Interviewer: The target is the CipC-like antibiotic response protein from saccharomyceta: MGWFDGNRDAHQQIYGDQQHEAKFSHELIGGAAAFEAMKSFENSQRRKGETVSHGTAKELLAAVAGAEVDRLFETKGLDAYDREEAKRHAKRQAEQMYDDHYGGQGEYDPNSRDRPPLDY

The starting minibinder is: PSPLDRLQNLVDFTAENAPDGNIDVAARKFAEAGVSADDLQRIVDDVERELAGRMSPEVELALVIIRAIVEIMRAQQ

Here is the predicted structure of the unmutated complex.
């Protein structure tokens, strides 16, 4: 029995200290949203085909990440979780993923990668 | 183990290996452990089949996370 079965406090007491705060926390919600945001950002910018500054790209990406968290909360019924913390985390993770993938370039160029890492 | 037990194991692995929510790292760790993207997808499919229309928000979120990991693993090939 895990965190999928309702009241965590009862499960923790029954099974001892097997559960950690790293379950469906705002970090994991934010990480999923950041991934979807990066995928959406890359697809959108590839269609436009124009370069933008890293600052502009990050601002747009952060907005998309926030919107992805809102979508997850509204479609998955995550009322028990902290939406604003998830949004802050999603924005941080999306910016980190951006820096990891594009930080070595002078600006965002959708044509700098022939195949985007997350394109399907 | 039930499909939910398997899904719980996948989420636990992800949380232990990517506590900051960095699912690129989680995808790499699954591959290093010998778990394929197809293995993960099969568990996702089994859960969706078993629970169709009755999934809790936590299960739905787990599937979103695992699907994202599958996409990353396939892109890294």
């Amino acid at each position: 029995m895990g965190w999928f079965d309702g009241n965590r406090d009862a499960h923790q007491q029954i099974y001892g200290d097997q559960q950690h705060e790293a379950k469906f926390s705002h970090e994991l919600i934010g990480g999923a949203a950041a991934f979807e945001a990066m995928k959406s950002f890359e697809n959108s910018q590839r269609r436009k085909g124009e370069t933008v500054s890293h600052g502009t790209a990050k601002e747009l990406l952060a907005a998309v990440a926030g919107a992805e968290v809102d979508r997850l909360f509204e479609t998955k019924g995550l009322d028990a979780y902290d939406r604003e913390e998830a949004k802050r985390h999603a924005k941080r993770q999306a910016e980190q993923m951006y820096d990891d993938h594009y930080g070595g370039q002078g600006e965002y160029d959708p044509n700098s990668r022939d195949r985007p890492p997350l394109d399907y | 183990p039930s499909p939910l037990d398997r899904l719980q194991n996948l989420v636990d692995f992800t949380a232990e290996n990517a506590p900051d929510g960095n699912i690129d790292v989680a995808a790499r760790k699954f591959a290093e452990a010998g778990v394929s993207a197809d293995d993960l997808q099969r568990i996702v499919d089994d859960v969706e089949r078993e629970l169709a229309g009755r999934m809790s928000p936590e299960v739905e979120l787990a599937l979103v996370i695992i699907r994202a990991i599958v996409e990353i693993m396939r892109a890294q090939q």

Designer: All structures and binding effects here are computed predictions, not measurements.

Interviewer: What does V11F+D20E do, in the binder's first helix and the following loop?

Designer: The start has no reliable placement, so the old contacts are unknown. The pair ranks about level with it and is dropped. Phe11 rests against target Lys23, Phe24 and Leu28, while Glu20 makes a backbone hydrogen bond to target Gln93.

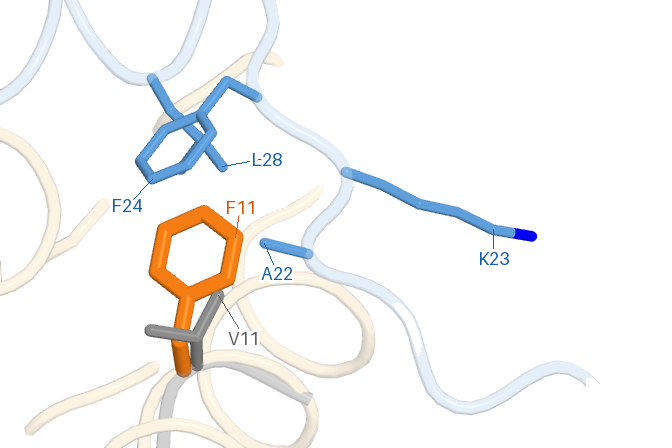
V11F, with the old side chain gray, the new one orange, and target Lys23, Phe24 and Leu28 blue. In every panel, a dashed line is a polar contact in that particular model; a bond that most other predictions lack is treated as absent in the text.

Interviewer: And E71G, in helix 4?

Designer: Again the old contacts are uncertain. The calculation is indifferent, so the start remains the baseline. Gly71 only grazes target Phe35 and Tyr120.

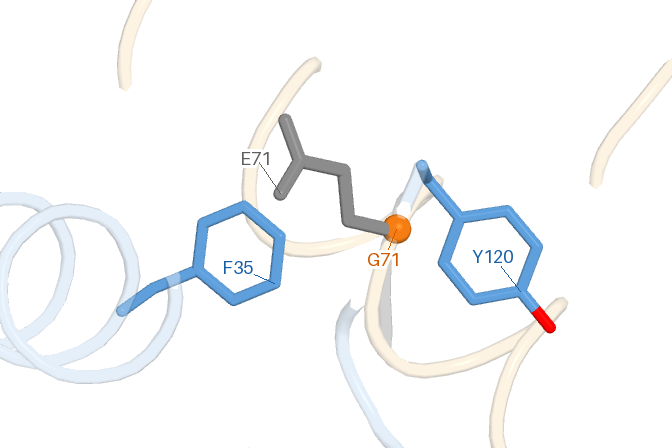
E71G beside target Phe35 and Tyr120.

Interviewer: N22V makes a polar loop residue hydrophobic. How does it fare?

Designer: Asn22 has no assignable partners in the start. The design underperforms in silico and is discarded. Its placement is also unresolved, so contacts cannot explain why.

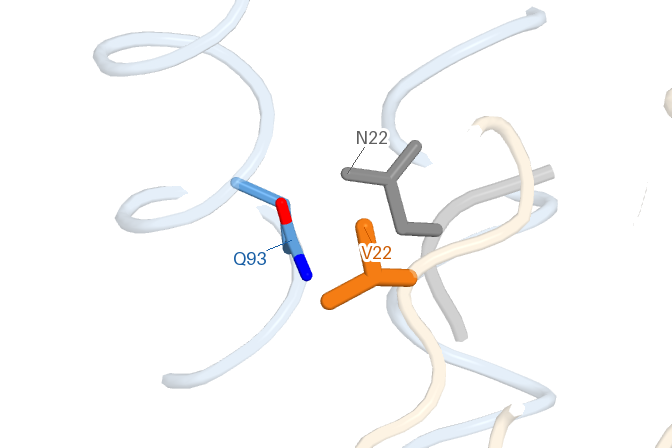
N22V near target Gln93.

Interviewer: What about P57G, in helix 4?

Designer: Pro57's contacts are likewise unknown. The calculation favors this design, which becomes the baseline. Gly57 merely brushes target Lys76, so the benefit may be indirect: removing a rigid proline could let the helix settle against the target.

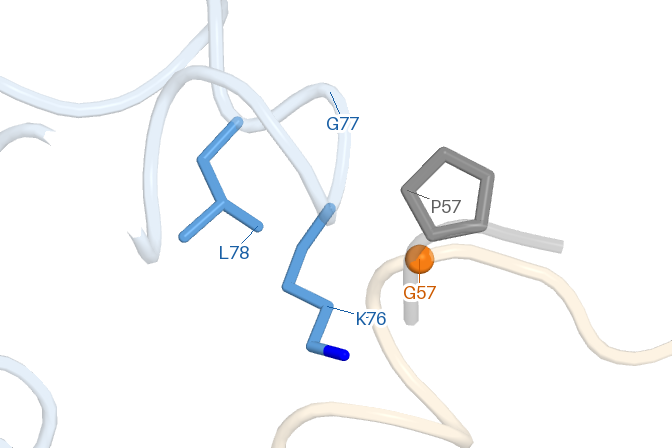
P57G with target Lys76, Gly77 and Leu78.

Interviewer: What if D20E alone is added to that?

Designer: Asp20 makes backbone hydrogen bonds to target His89 and Gln93. The mutation is disfavored and left out. Those bonds persist as the binder shifts, its Ala75 meets target Tyr120, and its Asp24 moves away from target Asp100. None of this clearly explains the loss.

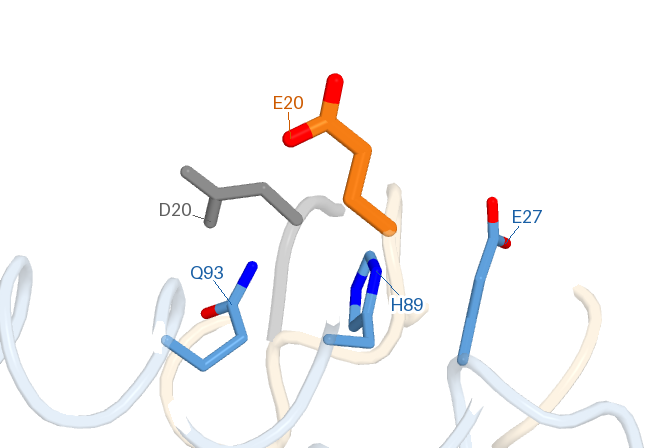
D20E with target Glu27, His89 and Gln93.

Interviewer: How about E60Y+L61Y, in helix 4?

Designer: Glu60 forms a salt bridge with target Lys76, and Leu61 nestles against target Phe24, Ile29 and Leu78. The pair underperforms, so both originals stay. The binder no longer docks convincingly. Lost charge pairing or crowding by tyrosine could be responsible, but neither mutation is isolated.

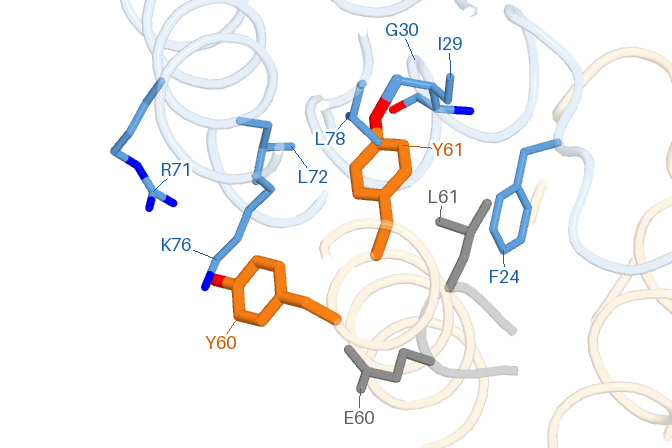
E60Y+L61Y among target Phe24, Ile29, Leu72, Lys76 and Leu78.

Interviewer: And D24E, in helix 2?

Designer: Asp24 sits near target Asp100, another negative charge. This design outperforms the baseline in silico and replaces it. Glu24 lies against target Met97 and hydrogen-bonds to target His101 and Tyr120. As the binder shifts, its Ile23 trades target Gly31 for Phe35, and its Ile65 reaches target Leu28. The longer side chain probably escapes repulsion while finding polar partners.

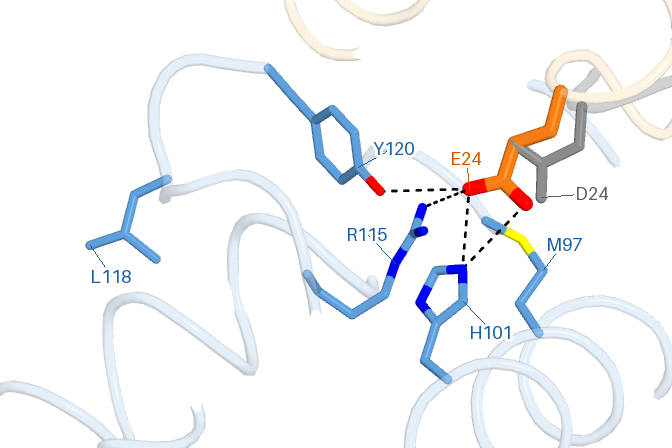
D24E with target Met97, His101 and Tyr120.

Interviewer: What does E58Y do in helix 4?

Designer: Glu58 hydrogen-bonds to target His20 and Tyr81 and leans on target Phe24. The calculation disfavors tyrosine, so glutamate stays. Tyr58 meets target Ile14 instead. Helix 1 gains contacts, but binder Leu61 leaves target Phe24 and Leu78, suggesting that Glu58 helps hold its helix in position.

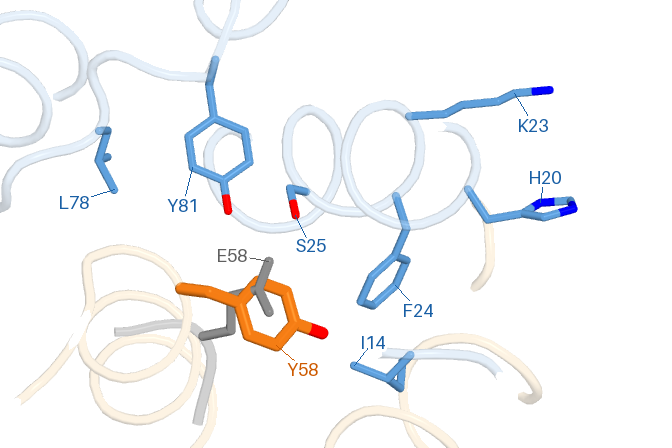
E58Y with target Ile14, His20, Phe24 and Tyr81.

Interviewer: And Q8M, in helix 1?

Designer: Gln8 only skims target Lys23. The result is essentially a tie, leaving the baseline unchanged. Met8 touches target Ala22, and binder Asn9 and Leu10 shift onto target Ile14, without an evident predicted benefit.

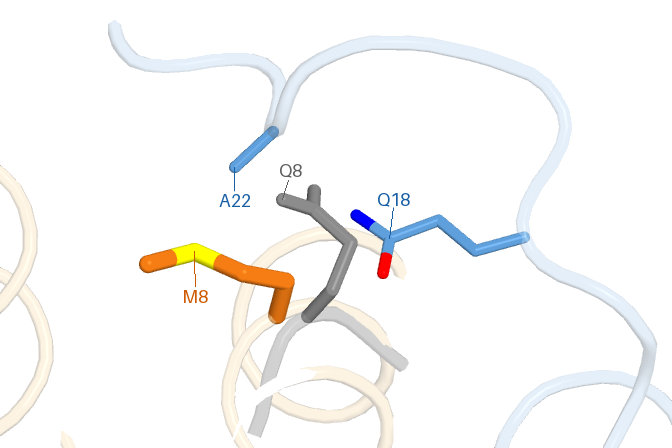
Q8M near target Gln18 and Ala22.

Interviewer: R42Q removes a charge from helix 3. Does it matter?

Designer: Arg42 has no consistent target partner. The ranking hardly moves, and the mutation is not kept. Gln42 finds no partner either, which probably explains that.

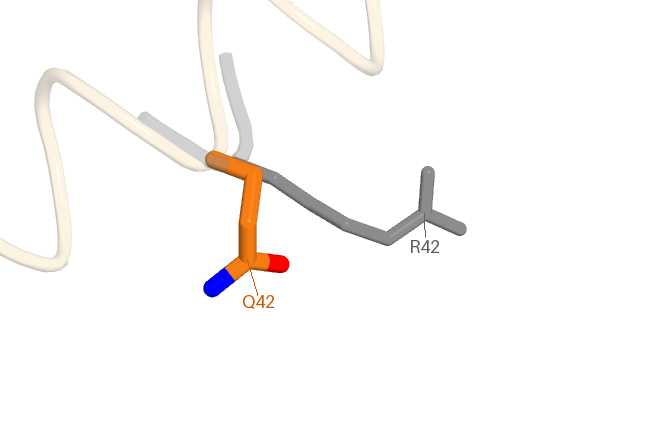
R42Q, with no target residue close enough to draw.

Interviewer: What about V59N, in helix 4?

Designer: Val59 makes no lasting contact with the target. This design roughly matches the baseline, which stands. Asn59 is equally unengaged, although a shift brings binder Asn9 and Leu10 against target Ile14.

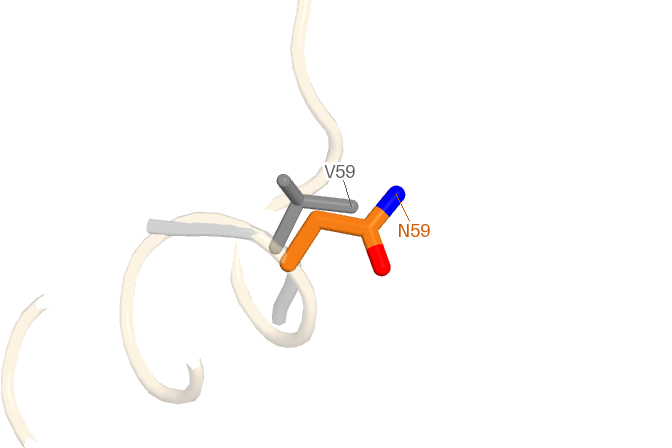
V59N, with no target residue within drawing range.

Interviewer: How does E58P+E71R fare?

Designer: Glu58 holds target His20, Phe24 and Tyr81, while Glu71 forms a salt bridge with target Lys39. The pair underperforms in silico and is set aside. Pro58 scarcely reaches target Phe24. Arg71 pairs with target Glu36 and contacts target Phe35 and Tyr120, but puts a positive charge beside Lys39. That repulsion or the lost Glu58 bonds could contribute.

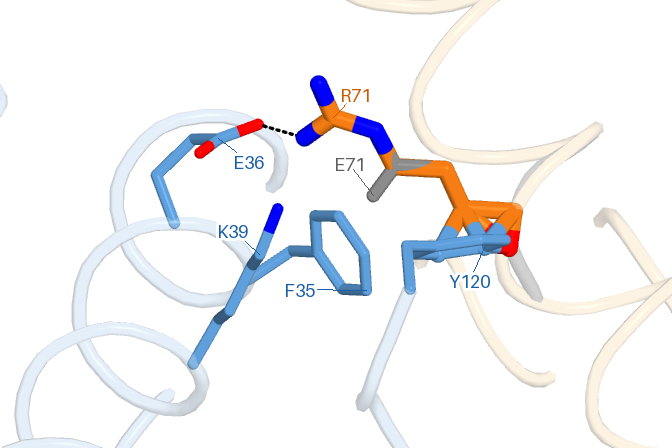
E71R with target Phe35, Glu36, Lys39 and Tyr120.

Interviewer: And the charge reversal R49E, in helix 3?

Designer: Arg49 has no regular contact across the interface. The calculation shows no real preference, so arginine stays. Glu49 is also unpartnered, suggesting that charge matters little here.

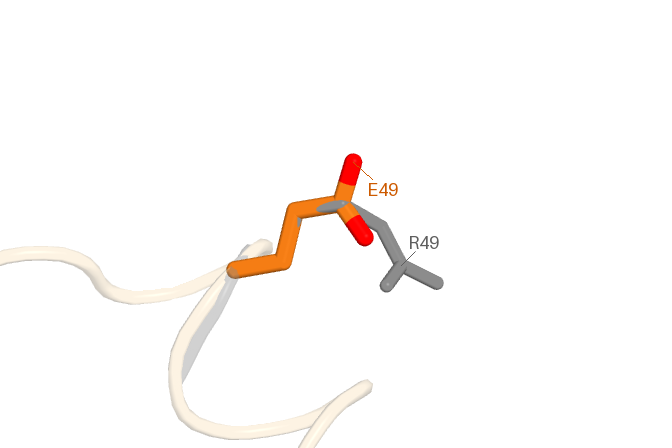
R49E, with no target residue near enough to show.

Interviewer: What happens with E58A?

Designer: This removes the carboxylate that bonds to target His20 and Tyr81. The design is disfavored and dropped. The binder shifts, with Ala58 only glancing off target Phe24 and Lys76. Since both a small and a large replacement fall behind, glutamate's hydrogen bonds probably matter.

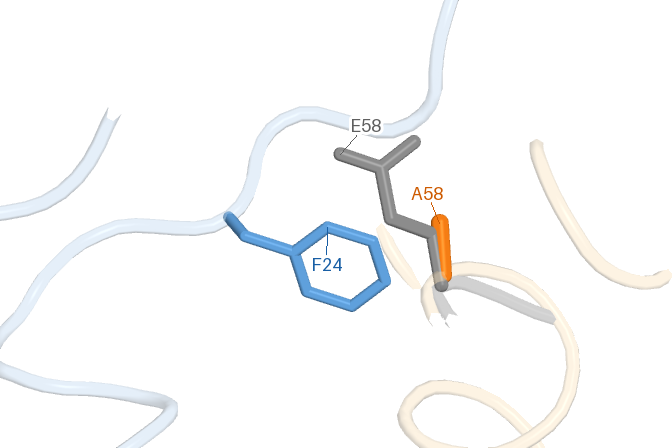
E58A beside target Phe24.

Interviewer: And I72M, farther along helix 4?

Designer: Ile72 rests on target Phe35. Methionine is favored by the calculation and joins the baseline. It contacts the same ring, and its flexible, unbranched chain may fit better, even though binder Glu71 now lies near the like-charged target Glu36.

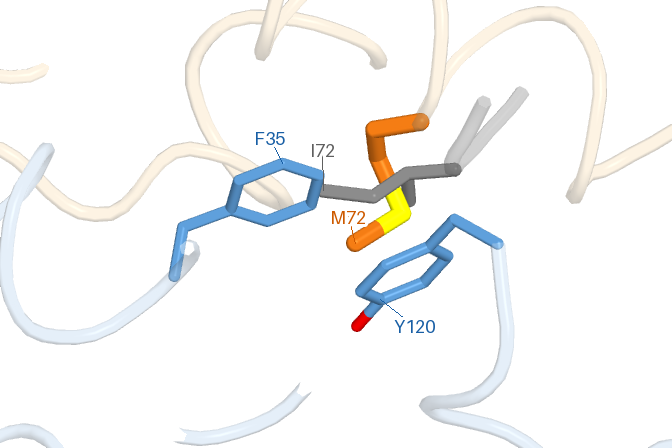
I72M with target Phe35 and Tyr120.

Interviewer: What about A15Q+S56D?

Designer: Ala15, in helix 1, lightly touches target Leu28, while the loop residue Ser56 has no stable partner. The pair outperforms the baseline in silico and is kept. In a shifted pose, Gln15 hydrogen-bonds to the backbone of target Lys23 and Ser25 and to the Ser25 side chain, and lies against target Leu28. Asp56 just brushes target Ile14 and Tyr15. The amide's bonds offer a plausible reason, but neither mutation can be credited alone.

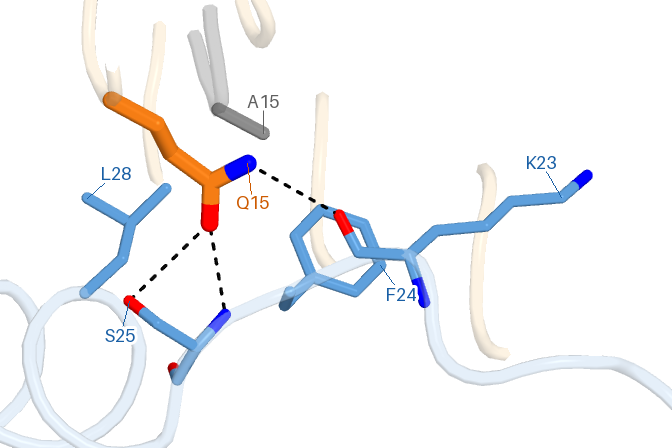
A15Q with target Lys23, Phe24, Ser25 and Leu28.

Interviewer: Which design ranks best overall?

Designer: The one carrying A15Q+D24E+S56D+P57G+I72M, which far outperforms the start in silico and has a confidently predicted interface: PSPLDRLQNLVDFTQENAPDGNIEVAARKFAEAGVSADDLQRIVDDVERELAGRMDGEVELALVIIRAIVEMMRAQQ

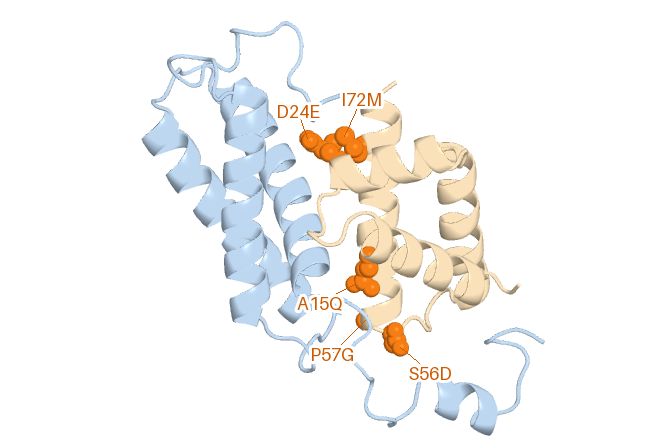
The final complex, with the target pale blue, the binder pale orange and side chains that differ from the start as orange spheres.

Interviewer: What does this target want from a binder?

Designer: The predictions favor hydrophobic side chains on two target patches. Binder Val11, Leu61, Ala62 and Ile65 gather around target Phe24, with Leu61 also reaching target Ile29, Leu72 and Leu78. Binder Ile23, Ala68 and Met72 cover target Phe35.

Around these, they favor polar groups with the right reach: binder Glu58 to target Tyr81, Glu24 to target His101, and Glu60 and Glu71 to target Lys76 and Lys39. Glycine is preferred to proline at binder position 57, and Gln15, bonding to the target loop around Ser25, is favored together with Asp56.

They argue against replacing binder Glu58, putting tyrosines at both 60 and 61, lengthening Asp20 alone, or changing Asn22 to valine. The mutations at binder positions 8, 42, 49 and 59 make little predicted difference.